User: The surface this binder covers on its target, a YCII-related domain-containing protein from Alphaproteobacteria, spans helices, strands and loops, with hydrophobic patches among charged side chains.

Target: MPRYMALFVGSPEAFALSGWDKLDDGARKEREIQGMKAWGDWHEQNKSKAADEGGPLGKTKRVDSKGVSDISNNVAGYMIVEADSHDAAAQLFLNHPHFAIFPGDAVEIMPCNPIPRLEDIQ

Starting minibinder: SSESEEAEELFEEVEEEIEEAEEKVEEEEEENEDLEDLKWLFRFAHFFLSTMGKILDNADKDDIKLIKSLLREVRDFEDVFFGSLDKILEKKRQ

Predicted complex (target, then binder):
Amino acid sequence: MPRYMALFVGSPEAFALSGWDKLDDGARKEREIQGMKAWGDWHEQNKSKAADEGGPLGKTKRVDSKGVSDISNNVAGYMIVEADSHDAAAQLFLNHPHFAIFPGDAVEIMPCNPIPRLEDIQ
Amino acid sequence: SSESEEAEELFEEVEEEIEEAEEKVEEEEEENEDLEDLKWLFRFAHFFLSTMGKILDNADKDDIKLIKSLLREVRDFEDVFFGSLDKILEKKRQ
């Protein structure tokens, strides 16, 4: 079954637009409880489709022609799902708590394309 | 900014608290086979903190309002997470 990489992204721009900073303390804590429950429910509903349940991603090192450096990117975590199509994979993440309840940005989904065989390149 | 440094220190402190709690739970797991709910809860906590950390890493260090909002969020999360963990552990002891 085809596999798709799902990247959980967060950004200061999305956080600012979320209105999260305007919630009072009680509303914010209630949102966190609601979000924790919703993410658990999403996990239970979709774990059979996970080829890799993934996890958080830490600090970024970049390696290029200038050597090794410390950089930032917006990727906070990942998972890999199996689905019948790219659109079907993306639809699994509709209203995902990461951005629907918590002030994350989005989930970005792309196919894990197979490596072409050498005989197919010519 | 001093607020950006304060936020980084708080994130590290909360991450360490979660890792210490996770280690204690894993030690008890050798004697108890039913801790799958707790493993998921810790995975979620690390995901959440990673998201807040990426937001902080990419924020303008002089955006004091944003950074203070992140500080409040991590403090609120710490309270909610450990409250939820305590409830789960109490229930398992019964």

How does the binder sit there?

Model: Its second helix lies across the target's Trp39, Pro56 and Phe102, while its third runs past Phe15, Arg28 and Glu32. Every structure here, and every verdict on whether binding rises, falls or holds, is computed rather than measured.

User: The first step changes the binder's Ala59 to Trp, Lys65 to Arg and Ser69 to His. Ala59 grazes target Pro12, Lys65 grazes Asp21, and Ser69 rests on Phe15. Is this an improvement?

Model: No, a predicted regression. Trp59 settles against target Pro12 and His69 adds Asp21, so the contacts don't explain the decline.

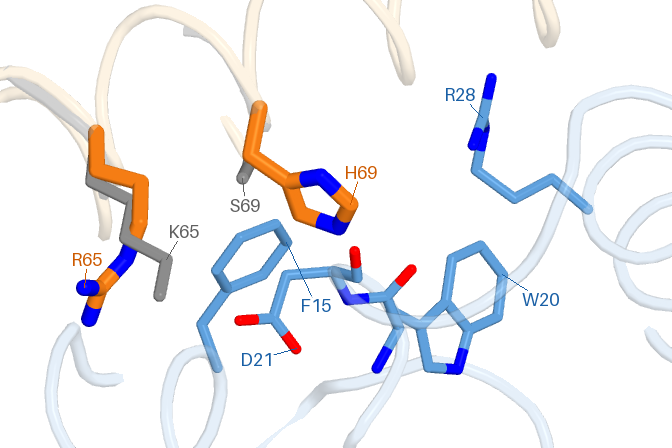
Binder Ser69 to His and Lys65 to Arg near target Phe15 and Asp21, with old side chains gray, new ones orange and target residues blue. The close-ups each come from a single predicted structure, whose polar contacts are dashed; a bond that most other predictions lack is treated as absent in the text.

User: Next come Arg43 to Asn, His46 to Val and Ala59 to Tyr. Arg43 pairs with target Glu53 and hydrogen-bonds to Gly54's backbone, His46 touches Pro56, and Ala59 grazes Pro12. Is binding worse?

Model: Yes, far worse in the model. Val46 and Tyr59 lie against their prolines, but the shorter, neutral Asn43 loses both links. That may contribute, though no change is tested alone.

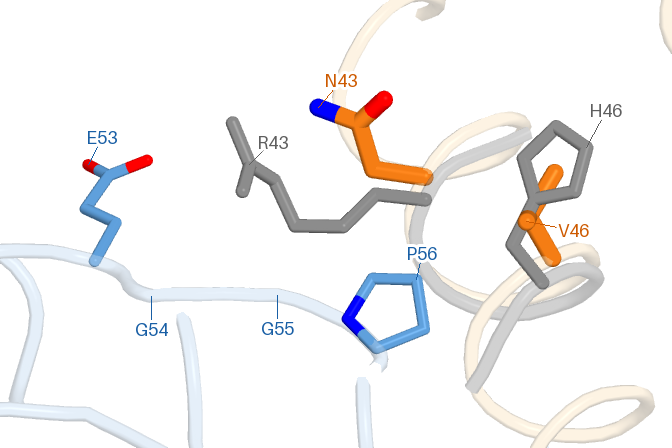
Arg43 to Asn and His46 to Val, beside target Glu53 and Pro56.

User: How do Ser69 to Trp, Asp76 to Tyr and Ser84 to Trp change affinity? The serines touch target Phe15 and, faintly, Met36. Asp76 pairs with Arg28 but sits near the acidic Asp25 and Glu32.

Model: They are predicted to lower it sharply. All three rings find contacts, but the Arg28 salt bridge goes, and binder Ile55 and Leu66 leave target Pro12. The added bulk may shift the binder.

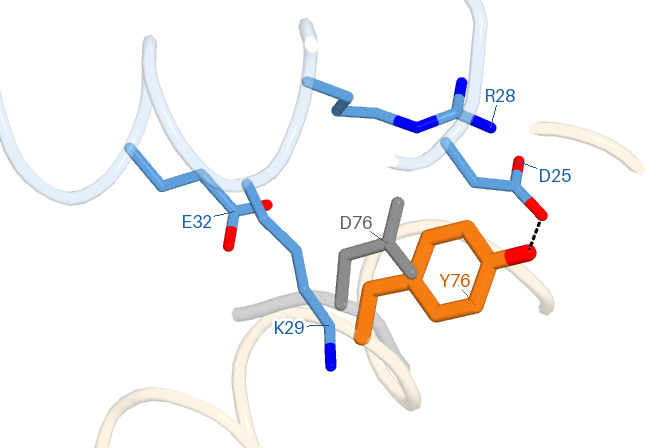
Asp76 to Tyr, among target Asp25, Arg28, Lys29 and Glu32.

User: Would Leu66 to Tyr, Glu73 to Lys and Ser84 to Ala help or hurt? Leu66 covers target Pro12 and Phe15, Glu73 hydrogen-bonds to Trp20 near Glu32, and Ser84 brushes Met36.

Model: Hurt, by prediction. Lys73 turns repulsion from target Glu32 into a salt bridge, and Tyr66 bonds to Pro12's backbone. However, binder Ile55 loses Pro12, so poorer fit may outweigh better charge pairing.

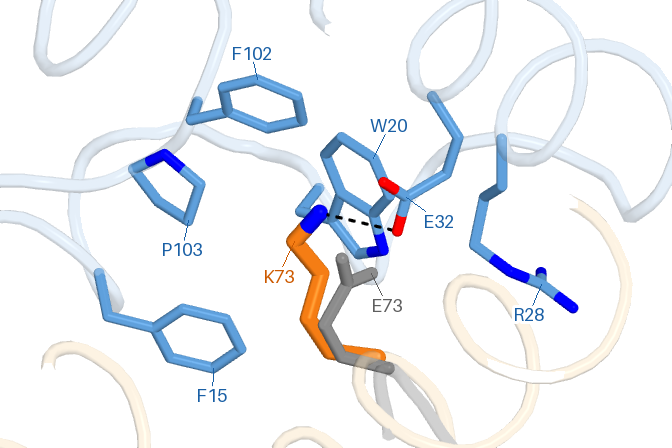
Glu73 to Lys, near target Trp20, Glu32 and Pro103.

User: Do Phe44 to Ile, Ile55 to Phe and Leu66 to Tyr improve binding? Phe44 contacts target Met36, Trp39 and Phe102, while Ile55 and Leu66 share Pro12 and Phe15.

Model: No, the model shows a large regression. Ile44 falls short of target Phe102, Phe55 trades Pro12 for Pro103, and binder Asn58 loses a hydrogen bond. These hydrophobic sites probably depend on shape too.

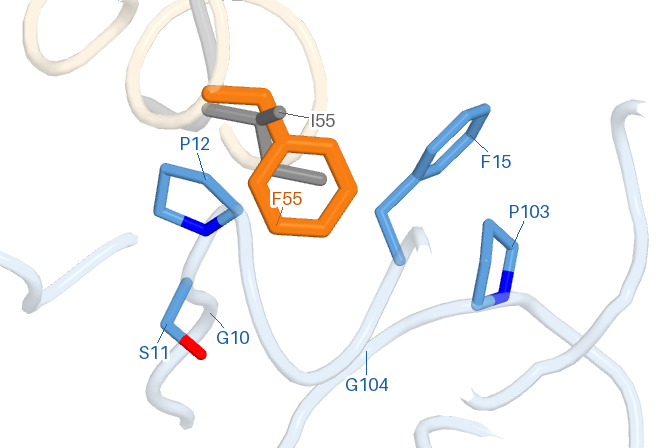
Ile55 to Phe, by target Pro12, Phe15 and Pro103.

User: Take Ser50 to Tyr, Glu73 to Trp and Ser84 to Met. Ser50 bonds to the backbone of target Leu57 and Ala76, Glu73 to Trp20, and Ser84 skims Met36. Is this variant worse?

Model: Yes, it is predicted to be worse. Tyr50 gives up both bonds, and Trp73 spreads over target Phe15, Trp20 and Pro103. Binder His46 and Thr51 lose contacts, suggesting the larger residues unsettle the second helix.

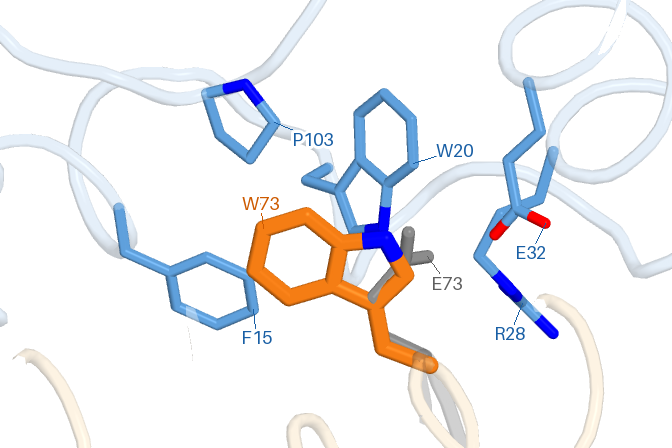
Glu73 to Trp, with target Phe15, Trp20 and Glu32.

User: What do Phe44 to Met, Arg72 to Asn and Asp79 to Glu do to affinity? Phe44 meets target Met36, Trp39 and Phe102, Arg72 lies against Arg28, and Asp79 pairs with Lys29.

Model: They raise predicted affinity greatly, and this becomes the current lead. Met44 keeps all three partners, Glu79 keeps the salt bridge, and Asn72 ends the meeting of two positive charges. That relief and methionine's flexibility are plausible causes, though neither is isolated.

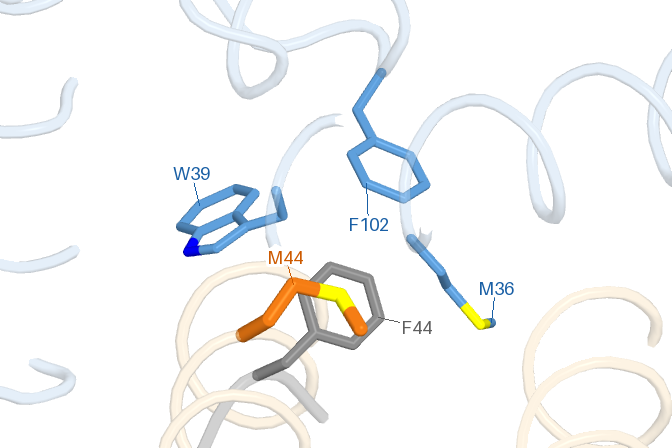
Phe44 to Met, against target Met36, Trp39 and Phe102.

User: On that lead, would Met44 to Leu, Glu73 to Tyr and Val80 to Ile help? Met44 has those three partners, Glu73 now touches target Trp20 and Arg28, and Val80 contacts Lys29, Glu32, Ile33 and Met36.

Model: They are expected to hurt. Tyr73 gains contacts, but Ile80 loses target Met36, and Leu44 misses Phe102, as isoleucine did. Branched side chains at 44 may lack the reach.

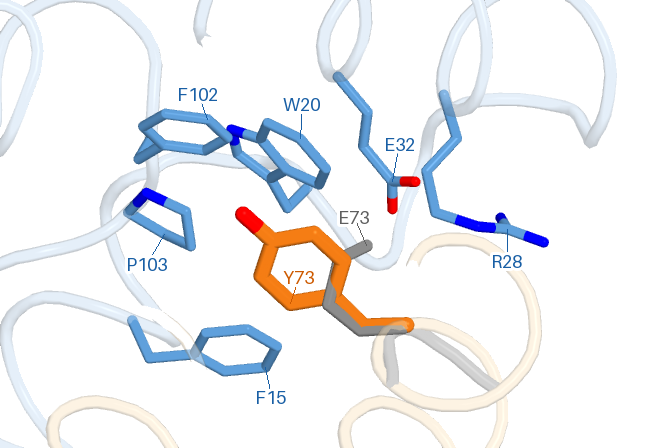
Glu73 to Tyr, near target Phe15, Trp20, Glu32 and Pro103.

User: Are Glu73 to Gln, Val80 to Trp and Phe81 to Lys an improvement? Glu73 adjoins target Trp20 and Arg28, while Val80 and Phe81 both touch Met36.

Model: No, a major predicted regression. Gln73 hydrogen-bonds to target Trp20 and Arg28, but binder Phe47, Ser50 and Thr51 each lose a contact. Trp80 may be too bulky, and Lys81 puts a charge beside the hydrophobic Met36.

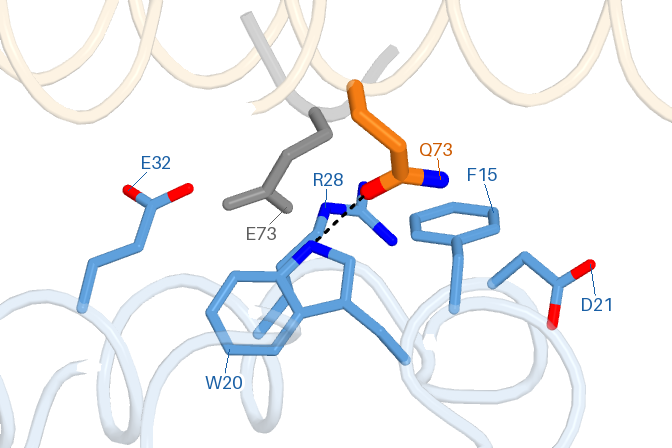
Glu73 to Gln, beside target Trp20, Arg28 and Glu32.

User: Now His46 to Thr, Met52 to Val and Glu73 to Leu. His46 touches target Pro56, Met52 skims Pro103, and Glu73 meets Trp20 and Arg28. Is this worse than the current lead?

Model: Yes, worse as modelled. Thr46 keeps target Pro56, Val52 has no stable partner, and Leu73 retains only Trp20. Binder Phe47 slips off Pro56, perhaps loosening the central packing.

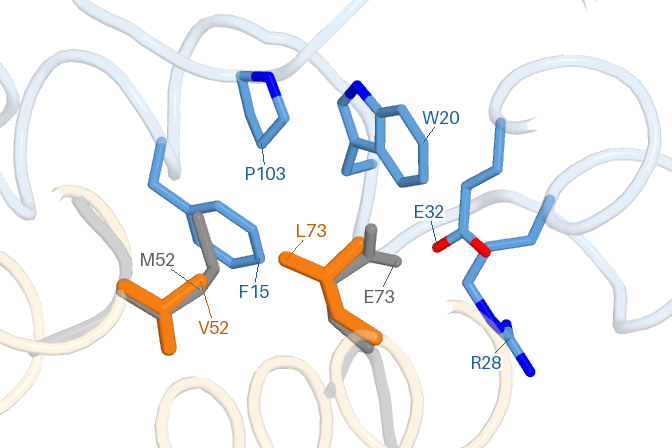
Glu73 to Leu and Met52 to Val, near target Trp20 and Pro103.

User: How is affinity affected by Arg43 to Ala, Asp57 to Ala and Leu70 to His? The first two form salt bridges with target Glu53 and Lys59, and Leu70 leans on Phe15.

Model: It probably falls, the predictions say. Both bridges disappear, and His70 offers target Phe15 a more polar neighbor. The cost could lie in either effect.

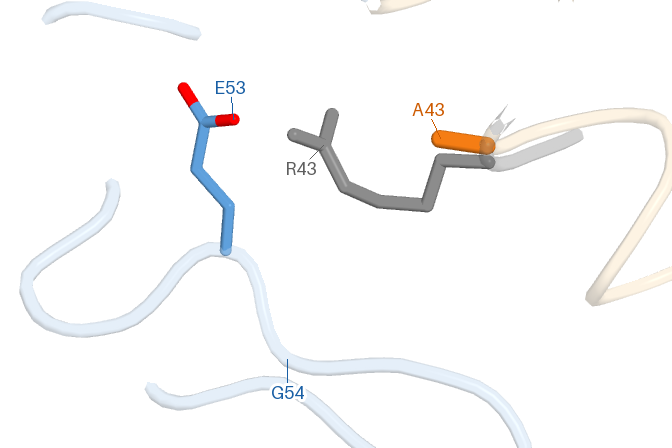
Arg43 to Ala, next to target Glu53 and Gly54.

User: Would Arg43 to Gln, Glu73 to Gly and Asp76 to Ser help or hurt? Arg43 pairs with target Glu53, Glu73 sits near Glu32, and Asp76 pairs with Arg28 close to Asp25.

Model: Help, by prediction, making this the current lead. Gln43 and Gly73 hardly meet the target, while Ser76 hydrogen-bonds to its Arg28 and Glu32. Two salt bridges go, so removing bulk and negative charge near the target's acids may matter more.

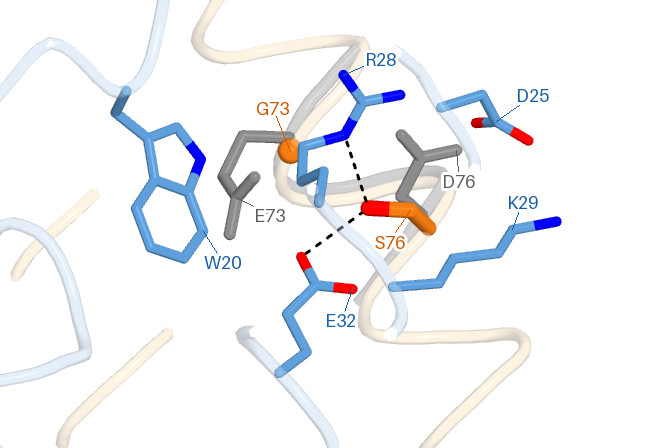
Asp76 to Ser and Glu73 to Gly, facing target Asp25, Arg28 and Glu32.

User: Do Glu3 to Ile, Lys39 to Arg and His46 to Leu improve on that? Only His46 has a steady partner, target Pro56.

Model: No, predicted binding is neither better nor worse, so the lead stands. Ile3 stays out of contact, Leu46 keeps target Pro56, and Arg39 pairs with Glu53. That bridge seems to add little.

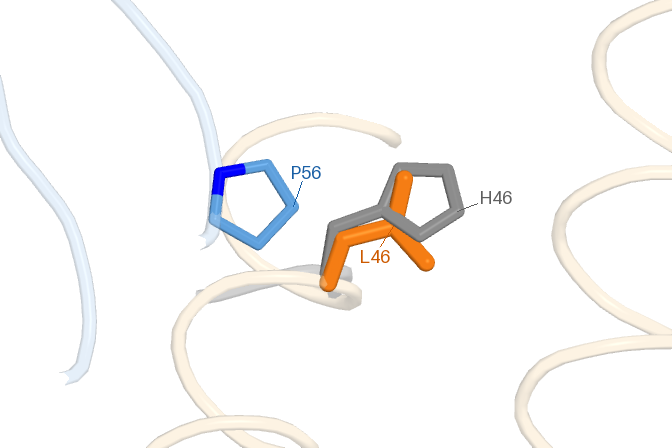
His46 to Leu, against target Pro56.

User: Is binding worse with Ser50 to Tyr, Asp57 to Glu and Val80 to Asn? Ser50 bonds to the target's backbone, Asp57 pairs with Lys59, and Val80 nestles among Lys29, Glu32, Ile33 and Met36.

Model: No, it is computed to be comparable, and the lead is kept. Tyr50 lies along target Pro56 to Gly58, Glu57 bonds to Ser72, and Asn80 bonds to Glu32. These contacts may offset the lost backbone bonds, salt bridge and packing.

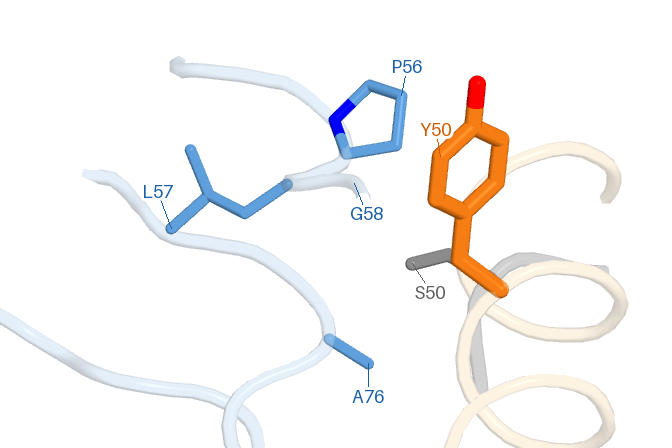
Ser50 to Tyr, along target Pro56, Leu57, Gly58 and Ala76.

User: How do Met44 to Asn, Phe48 to Leu and Leu66 to Met change affinity? Met44 and Phe48 both contact target Phe102, and Leu66 touches Phe15.

Model: They lower it in the model. Each keeps its partners, but binder Trp40 loses target Trp39 and binder Phe77 loses Phe102. Polar Asn44 and the smaller Leu48 probably cover this hydrophobic patch less well.

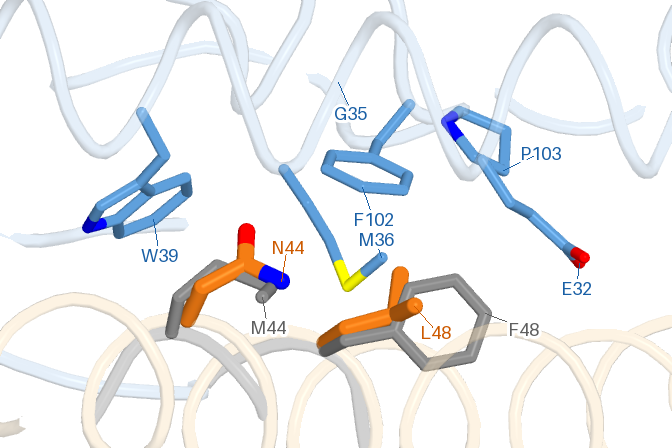
Met44 to Asn and Phe48 to Leu, by target Met36, Trp39 and Phe102.

User: Would Leu70 to Tyr, Asn72 to Asp and Phe77 to Met help? Leu70 rests on target Phe15, Asn72's backbone bonds to Arg28, and Phe77 touches Glu32 and Phe102.

Model: They are predicted to hurt badly. Met77 keeps its partners, but Tyr70 leaves target Phe15, and Asp72 loses the Arg28 bond without forming a salt bridge. Those losses may weaken the third helix's hold.

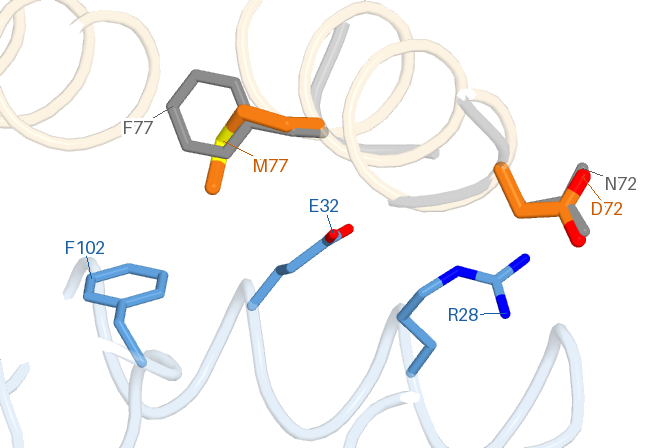
Phe77 to Met and Asn72 to Asp, near target Arg28, Glu32 and Phe102.

User: Do Phe48 to Tyr, Asn58 to Glu and Phe81 to Met bring an improvement? Phe48 contacts target Phe102, Asn58 hydrogen-bonds to Asn73 and Asn74, and Phe81 grazes Met36.

Model: No, a steep predicted regression. Tyr48 gains a bond to target Glu32, but Glu58 loses Asn73 and Met81 makes no steady contact. Unlike asparagine, a charged glutamate side chain cannot donate hydrogen bonds, which may suit this loop poorly.

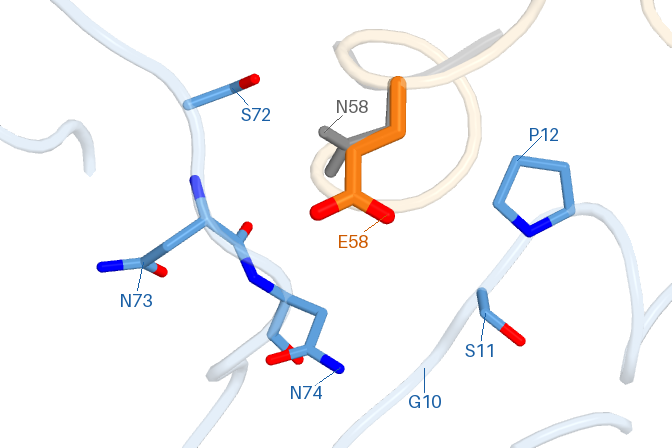
Asn58 to Glu, beside target Pro12, Asn73 and Asn74.

User: Consider Trp40 to Leu, Ile55 to Asn and Asn58 to His. Trp40 covers target Met36, Trp39, Gly40 and His43, Ile55 covers Ser11, Pro12 and Phe15, and Asn58 holds Asn73 and Asn74. Is this worse?

Model: Yes, far worse by prediction, and the model cannot place the binder reliably, so the new contacts are unknown. Disturbing two hydrophobic anchors and a polar one together may be too much.

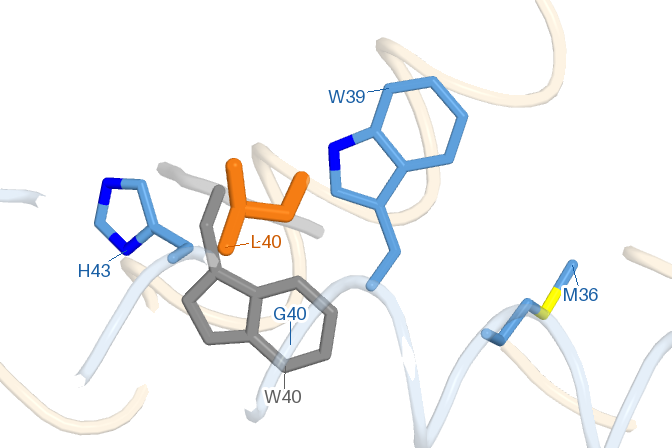
Trp40 to Leu, with target Met36, Trp39, Gly40 and His43.

User: Which design comes out best?

Model: The current lead, carrying Gln43, Met44, Asn72, Gly73, Ser76 and Glu79. It is predicted to bind far better than the start, with a confidently modelled interface.

Final binder: SSESEEAEELFEEVEEEIEEAEEKVEEEEEENEDLEDLKWLFQMAHFFLSTMGKILDNADKDDIKLIKSLLNGVRSFEEVFFGSLDKILEKKRQ

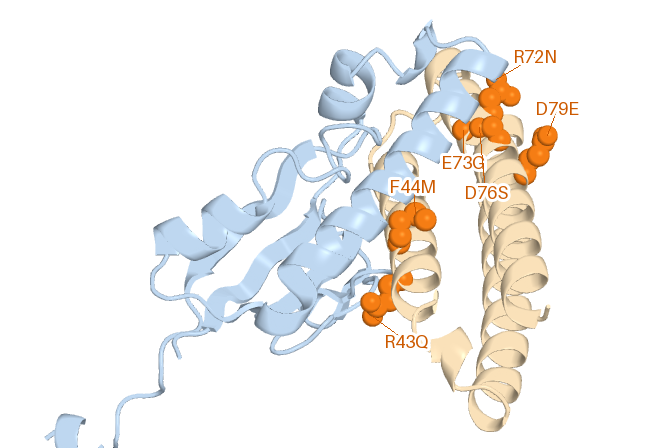
The whole final complex, with the target pale blue, the binder pale orange and side chains differing from the start as orange spheres.

User: What does this target want from a binder?

Model: The predictions favor a hydrophobic second helix, with Trp40, Met44, Phe47 and Phe48 over the target patch formed by Met36, Trp39 and Phe102, and Ile55 on target Pro12 and Phe15. Binder Lys54 and Asn58 supply hydrogen bonds to the target loop around Asn73. On the third helix, they favor leucines at 66 and 70 against target Phe15, Phe77 against Phe102, and Glu79 opposite Lys29. Small, neutral residues at 72, 73 and 76 suit the mixed charges of target Asp25, Arg28 and Glu32.

Binder positions 46, 50, 57 and 80 allow some variation, and the salt bridge from 43 appears dispensable. Since changes always come in groups, each preference is an inference, but the predictions argue against branched or polar residues at 44, arginine facing target Arg28, and large rings at 69, 73 or 76 that add contacts while dislodging others.